# A nanobody against a prophage regulatory protein, substitution by substitution

The surface that the binder covers is built from helices, short strands and the loops between them, and it mixes hydrophobic side chains with several arginines. It belongs to the target, a small prophage regulatory protein from Pseudomonadota.

Target sequence: MAEQLRYFLRLPKVIALSGRSRSWIYEAIRRGEFPAPISIGARSVAWTEQSIAEWQARCIEQSRKMAGGAQS

The binder is a nanobody, a single antibody domain with three variable loops called CDR1, CDR2 and CDR3.

Starting design: QLQLQESGPGLVKPSETLSLTCTVSGGSVSSRSYLWSWIRQPPGKGLEWIGHITDLGNTYYNPSLKNRVTISVDTSKNQFSLKLSSVTAADTAVYYCARIDIFQVGENSRGQGTLVTVSS

This is the structural model for those sequences.
Amino acid sequence: MAEQLRYFLRLPKVIALSGRSRSWIYEAIRRGEFPAPISIGARSVAWTEQSIAEWQARCIEQSRKMAGGAQS
Amino acid sequence: QLQLQESGPGLVKPSETLSLTCTVSGGSVSSRSYLWSWIRQPPGKGLEWIGHITDLGNTYYNPSLKNRVTISVDTSKNQFSLKLSSVTAADTAVYYCARIDIFQVGENSRGQGTLVTVSS
């Protein structure tokens, strides 16, 4: 893949991709624990697909560390 | 009615700090449902987001402006502010403050904008 299109994601898709409620996402953004959307126009925001993917990767890695720690 | 008003110097010398304040009326910067944002539009260019601040003071900044941006909130004055350090002519733009509802219930609002020129 020489080039990749980038997707902007709105809140319903972010809910689906994160597996988290709107309330959880909002609180996590307030606390600095979930990526914030970026401005894509004067009154519009969206998340980059990359920001959500990076968050998912951190969650998977954290889950792997806890599972690895539980087994020997 | 929610209103946002940008204020600050319209002319800033190169290498100095651009400082703007957004005064909020008809709403509160302490409201939990919103991101308080700065965006800008250089002449003849598209909009560029600068950053957001939450009611708890957590900030999110555009990486291309990193280390030059500080956004803060003053709940006692119902204001939030932008400082952009070490400015150059490339920082000349119309600057806007905005309230962003991440639940998108239709209440994103922005000020009228203020032109800031960086010039000797």

Numbering is sequential along each chain and follows no antibody scheme. Structures and outcomes alike are computed rather than measured, with each effect found by comparing how predicted interfaces score. Each mutant is made from the best design so far and compared with it. At first that is the starting design, which cannot be placed reliably on the target.

## Mutant 1: Ser33→Val and Gln104→Asp

Ser33→Val in CDR1 and Gln104→Asp in CDR3 together leave the score about the same. One swaps a hydroxyl for a branched hydrophobic group and the other adds a negative charge, but the binder's placement stays uncertain. Neither is kept.

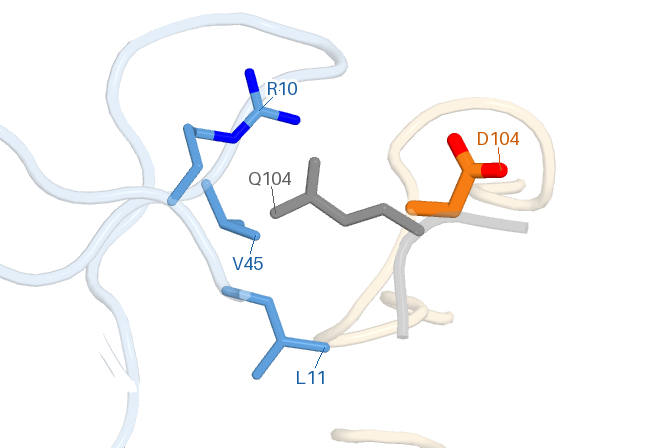
Gln104→Asp with target Arg10, Leu11 and Val45; in close-ups the old side chain is gray, the new one orange and the target's residues blue. These views use one predicted model apiece and draw its polar contacts as dashes; a bond that most other predictions lack is treated as absent in the text.

## Mutant 2: Ser33→Gly

With Ser33→Gly, the mutant is roughly level with the starting design and is set aside. Glycine removes the side chain and allows the CDR1 backbone more freedom, yet no dependable interface appears.

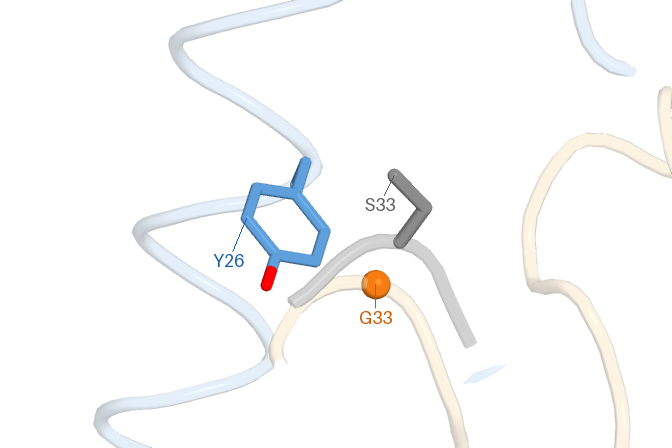
Ser33→Gly with target Tyr26.

## Mutant 3: Asp55→Trp

Asp55→Trp in CDR2 is inferior by the score and is dropped. A small acid gives way to a large aromatic ring. Since neither design is placed with confidence, contacts cannot tell us whether charge or size matters here.

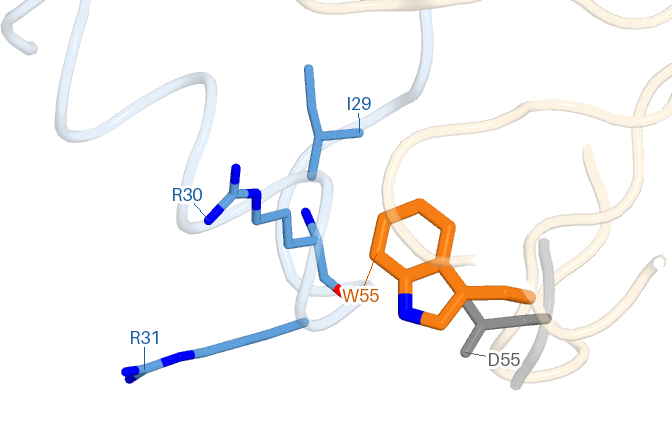
Asp55→Trp with target Ile29, Arg30 and Arg31, the old binder overlaid on the new pose.

## Mutant 4: Arg32→Asn

The score hardly moves with Arg32→Asn. Replacing this long, positive CDR1 side chain with a short neutral amide leaves the complex ill defined, so the arginine stays.

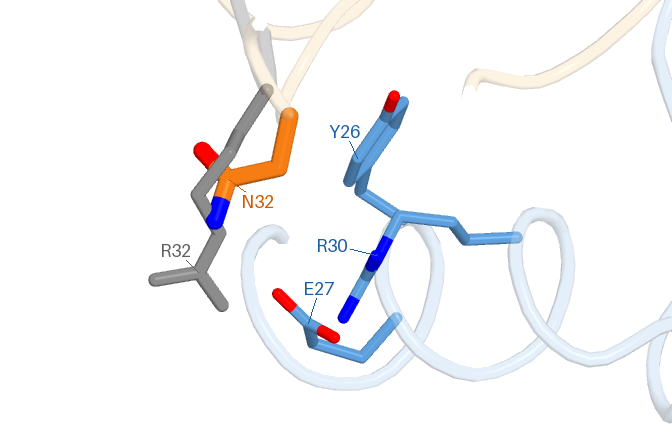
Arg32→Asn with target Tyr26, Glu27 and Arg30.

## Mutant 5: Thr54→Glu

Thr54→Glu gives a mutant that is inferior by the score. The CDR2 side chain becomes longer and acidic, but there are no trustworthy contacts to explain the decline. Threonine is retained.

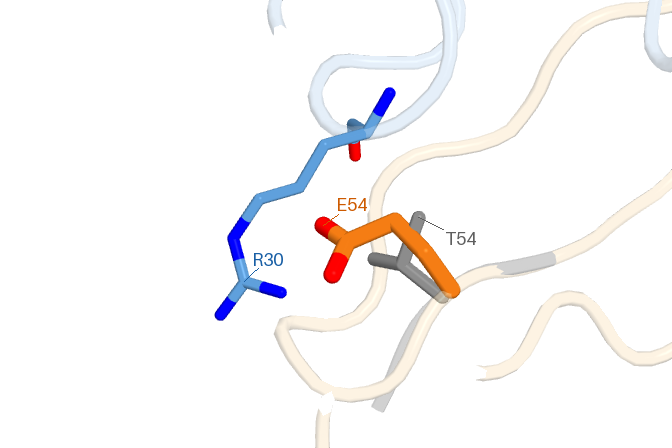
Thr54→Glu with target Arg30, the old binder overlaid on the new pose.

## Mutant 6: Thr54→Trp and Phe103→Glu

Combining Thr54→Trp with Phe103→Glu is inferior by the score, and the pair is discarded. CDR2 gains an aromatic ring while CDR3 trades one for an acid. The placement is still unreliable, and the loss cannot be assigned to either substitution.

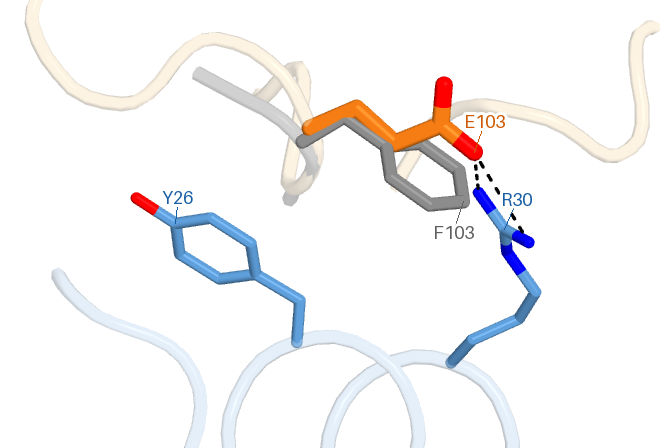
Phe103→Glu with target Tyr26 and Arg30, the old binder overlaid on the new pose.

## Mutant 7: Gln104→His

Gln104→His makes no appreciable difference to the score. Both the old amide and the new imidazole ring can form hydrogen bonds, but neither has a partner that can be identified with confidence. The starting design remains the best so far.

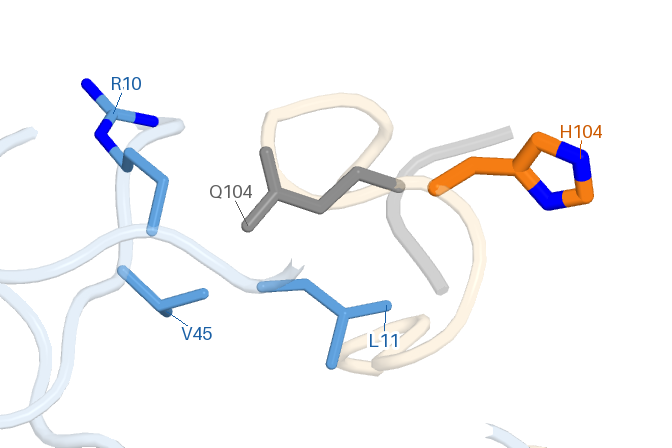
Gln104→His with target Arg10, Leu11 and Val45.

## Mutant 8: Ile102→Asn

Ile102→Asn in CDR3 is superior by the score. The binder now takes a well-defined position on the target, with its Asn102 hydrogen bonded to target Arg22. Isoleucine is similar in size but has no polar group, so a reasonable inference is that a short amide better suits this polar part of the target's helix. Asn102 is carried forward.

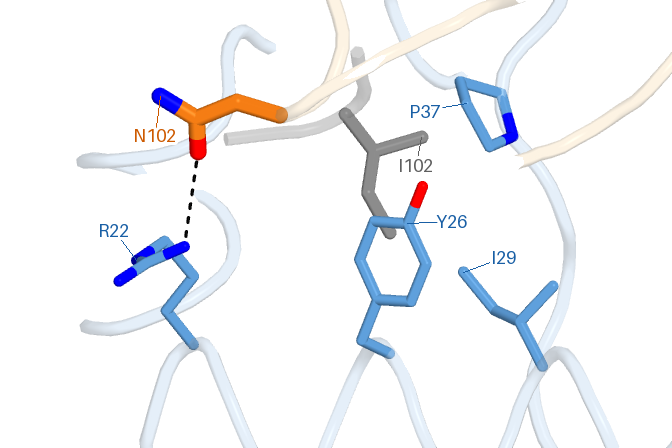
Ile102→Asn with target Arg22, Tyr26, Ile29 and Pro37.

## Mutant 9: Ser33→Gly

Made alongside Asn102, Ser33→Gly scores about the same as the best design so far. Binder Ser33 has a backbone hydrogen bond to target Tyr26, whereas glycine only grazes that residue. The bond therefore seems to contribute little, although serine stays.

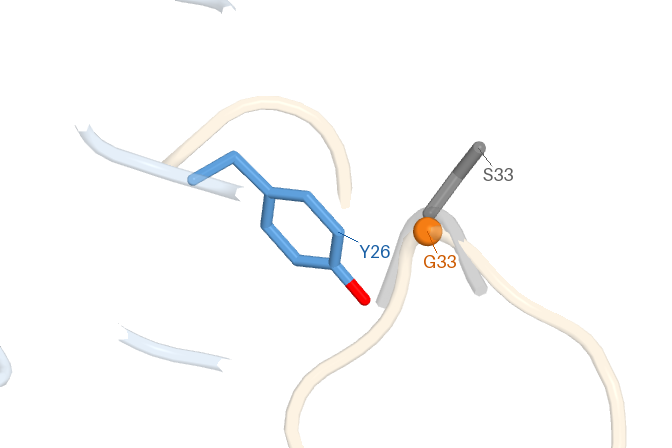
Ser33→Gly with target Tyr26.

## Mutant 10: Glu107→Asp

Glu107→Asp in CDR3 is essentially a tie by the score and is not adopted. The glutamate makes only glancing contact with target Arg43, while the shorter aspartate forms a salt bridge with it. A new ion pair need not improve a design, perhaps because pairing charges also costs them some of their contact with water.

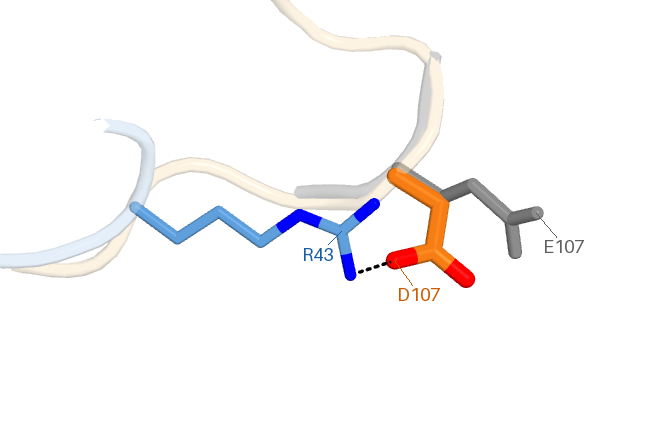
Glu107→Asp with target Arg43.

## Mutant 11: Ser33→Tyr and Thr54→Tyr

The mutant carrying Ser33→Tyr and Thr54→Tyr is far inferior by the score. Beforehand, binder Ser33 bonds through its backbone to target Tyr26, while binder Thr54 rests against target Ile29 and Arg30 and hydrogen bonds to the Arg30 backbone. Afterward, the binder has no reliable placement. Two large rings may crowd sites that held small side chains, but their effects are not separated. Both are rejected.

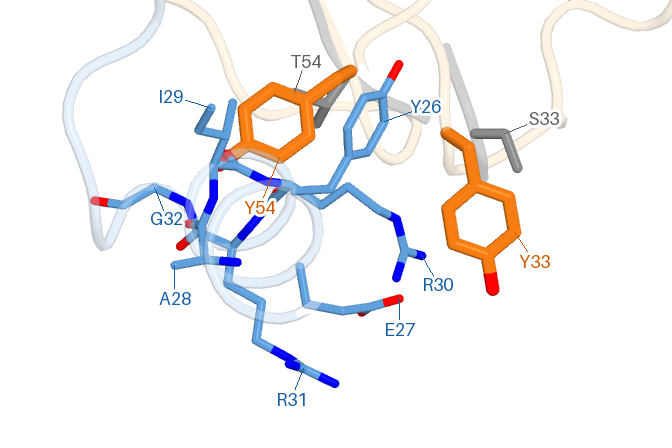
Thr54→Tyr and Ser33→Tyr with target Tyr26 through Gly32, the mutant overlaid on the earlier design's pose.

## Mutant 12: Gly106→Pro

By the score, Gly106→Pro in CDR3 changes little. Flexible glycine and rigid proline each just brush target Arg43, which suggests that this position does not depend on glycine's backbone freedom. The proline is not kept.

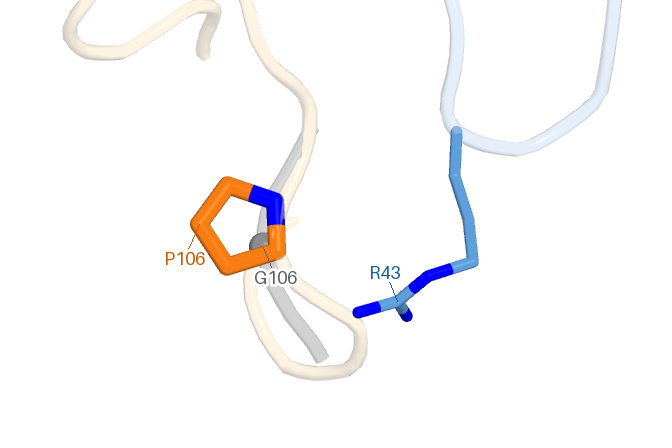
Gly106→Pro with target Arg43.

## Mutant 13: His52→Ser and Asp55→Tyr

His52→Ser with Asp55→Tyr, both in CDR2, proves greatly inferior by the score. In the best design so far, His52 hydrogen bonds to the backbone of target Pro37 and Asp55 forms a salt bridge with target Arg30. The mutant cannot be positioned with confidence and is dropped. Serine may be too short for the first contact and tyrosine lacks the charge for the second, so either or both could be responsible.

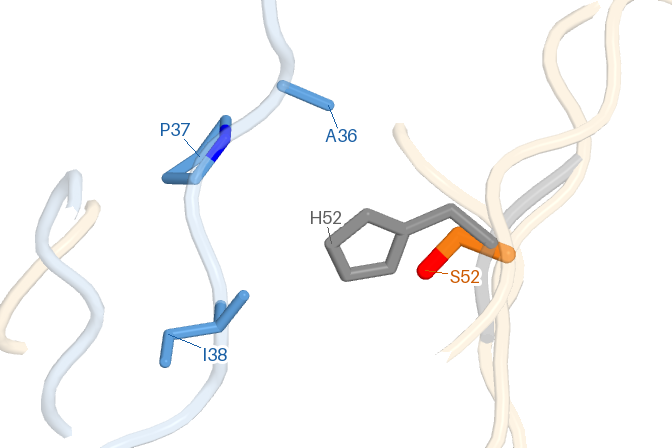
His52→Ser with target Ala36, Pro37 and Ile38, the mutant overlaid on the earlier design's pose.

## Mutant 14: Asn102→Glu

Asn102→Glu is far inferior by the score. An acid might look like a natural partner for target Arg22, to which the asparagine hydrogen bonds, yet the predicted complex loses its definition. Glutamate is longer and, unlike an amide, cannot donate a hydrogen bond from its side chain. Taken with isoleucine, this suggests a site suited to a short, neutral, polar residue. Asn102 stays.

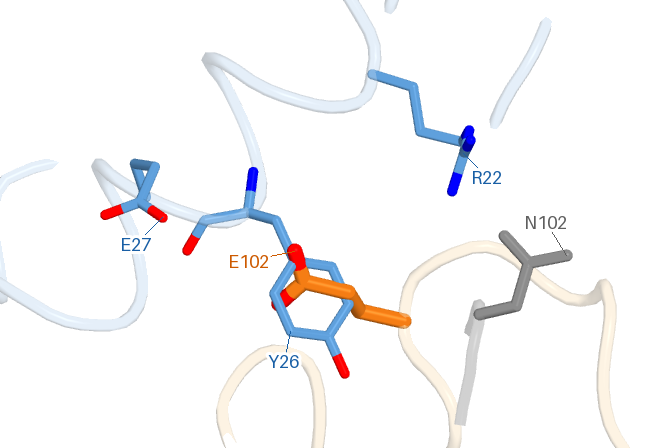
Asn102→Glu with target Arg22, Tyr26 and Glu27, the mutant overlaid on the earlier design's pose.

## Mutant 15: Thr54→Gln

On its own, Thr54→Gln makes the design greatly inferior by the score. Threonine lies against target Ile29 and Arg30 and bonds to the Arg30 backbone, whereas the glutamine mutant has no dependable interface. Glutamate, tryptophan and tyrosine at this position also appear in inferior mutants. All four are larger than threonine, so a tight fit against the target's helix is a plausible reason. Thr54 is retained.

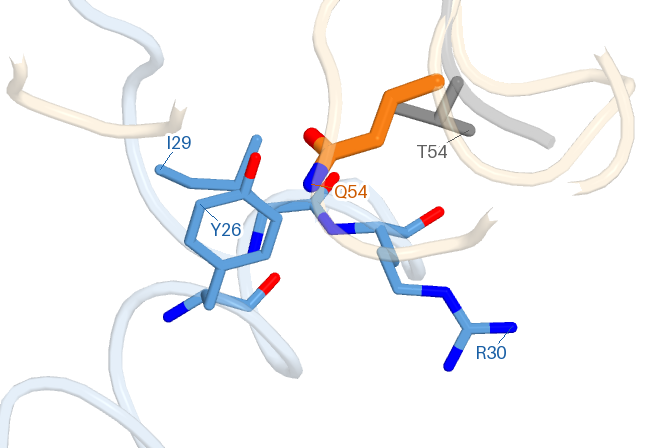
Thr54→Gln with target Tyr26, Ile29 and Arg30, the mutant overlaid on the earlier design's pose.

## Mutant 16: Phe103→Glu and Gly106→Ile

Together, Phe103→Glu and Gly106→Ile in CDR3 are far superior by the score, and both are carried forward. Binder Phe103 nestles among target Leu11, Tyr26, Ile29, Pro37 and Trp47. Of these, Glu103 keeps only Tyr26, and it adds a backbone hydrogen bond to target Arg22. Ile106 lightly touches target Arg43, as glycine does, and just reaches Val45.

Contacts shift elsewhere too. Binder Val105 gains packing against target Leu11 and Pro37, and binder Asn102 exchanges its bond to Arg22 for one to the backbone of target Tyr26. In CDR1, Ser33 and Tyr34 lose their backbone bonds to that tyrosine.

One reading is that CDR3 settles differently, with Val105 taking over part of the hydrophobic patch that phenylalanine vacates. Neither substitution is tested alone, and Phe103→Glu also occurs in the inferior mutant 6, so the credit belongs to the pair in this setting.

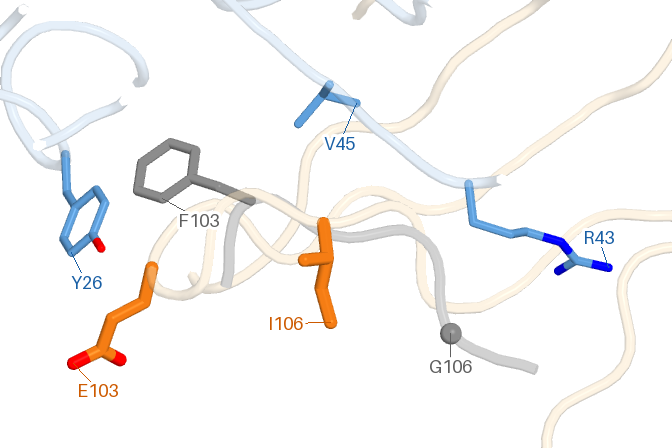
Phe103→Glu and Gly106→Ile with target Tyr26, Arg43 and Val45, the old binder overlaid on the new pose.

## Mutant 17: Val105→Tyr

With Val105→Tyr in CDR3, the mutant is superior by the score and becomes the best design so far. Valine contacts target Leu11, Pro37, Val45 and Trp47, while tyrosine packs against just Leu11 and Trp47. The narrower set of partners does not itself explain the gain. Possibly a broad aromatic ring covers the leucine and tryptophan more fully than a small branched side chain can.

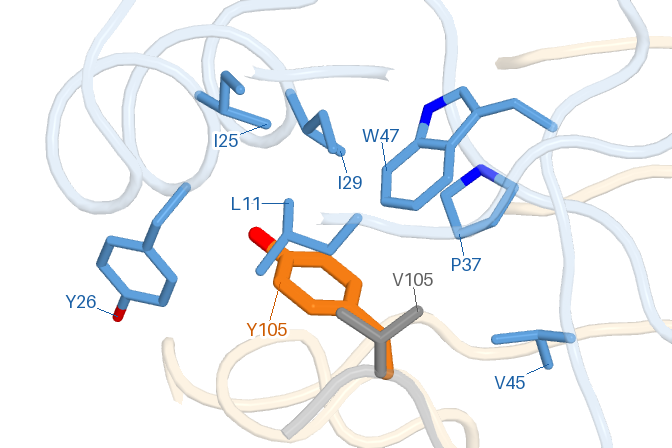
Val105→Tyr with target residues including Leu11, Pro37, Val45 and Trp47.

## Mutant 18: Asp55→Trp

In this newer background, Asp55→Trp is far inferior by the score and is discarded. The aspartate's salt bridge with target Arg30 is impossible for tryptophan, and the binder's position becomes uncertain. The direction matches mutant 3, though this substitution cannot distinguish lost charge from added bulk.

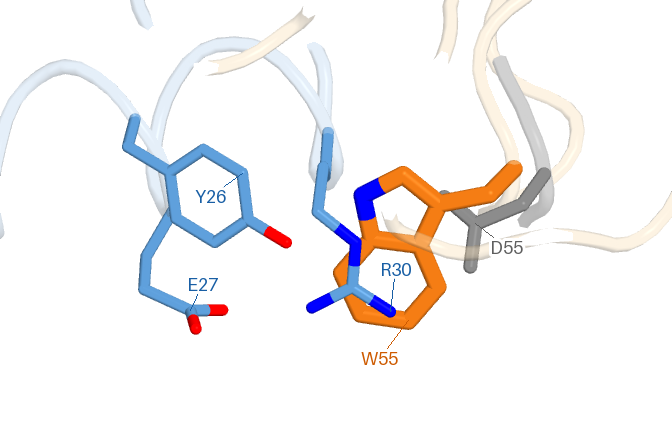
Asp55→Trp with target Tyr26, Glu27 and Arg30, the mutant overlaid on the earlier design's pose.

## Mutant 19: Asp55→Ser

Asp55→Ser yields a design that is greatly inferior by the score. Serine is small and polar but cannot form the ion pair with target Arg30, and no reliable complex is predicted. Bulk alone thus cannot explain the results here. Serine, tyrosine and tryptophan all lack the negative charge, which points to the salt bridge as the likely requirement. Asp55 stays.

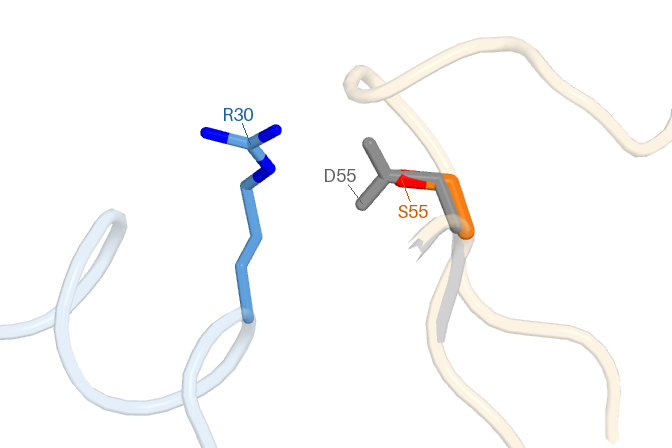
Asp55→Ser with target Arg30, the mutant overlaid on the earlier design's pose.

## The resulting design

The best design overall is mutant 17, which carries Ile102→Asn, Phe103→Glu, Val105→Tyr and Gly106→Ile, all in CDR3. It is far superior to the starting design by the score, and its interface is predicted with confidence, although whether it really binds is unknown.

Final sequence: QLQLQESGPGLVKPSETLSLTCTVSGGSVSSRSYLWSWIRQPPGKGLEWIGHITDLGNTYYNPSLKNRVTISVDTSKNQFSLKLSSVTAADTAVYYCARIDNEQYIENSRGQGTLVTVSS

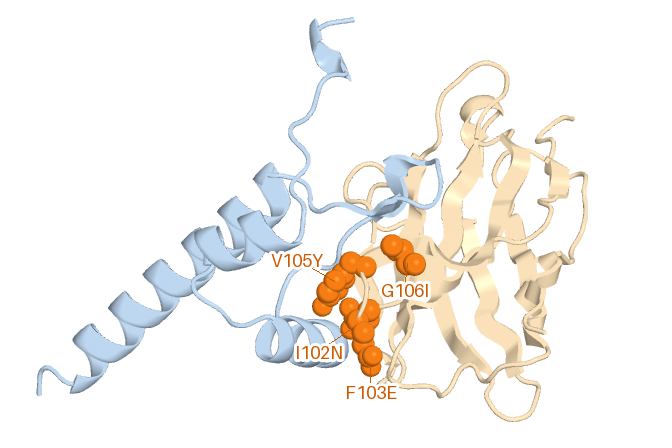
The whole final complex, with the target pale blue, the binder pale orange and the side chains that differ from the start as orange spheres.

## What this target wants from a binder

The predictions favor a CDR2 that fits closely around target Arg30. That means a compact threonine at binder position 54, bonded to the arginine's backbone, and an aspartate at 55, paired with its charge. Nearby, binder His52, Asn58 and Tyr60 hydrogen bond to the target's backbone, though none is tested alone.

In CDR3, the predictions favor a short neutral amide at 102, beside target Arg22 and Tyr26, and an aromatic tyrosine at 105, against target Leu11 and Trp47. Glu103 and Ile106 are supported as a pair. Binder Glu107 meets target Ser39 and Arg43, and aspartate scores similarly in the earlier design where it is tried.

The changes to avoid, by these predictions, are a larger side chain at 54, loss of the negative charge at 55, and isoleucine or glutamate at 102.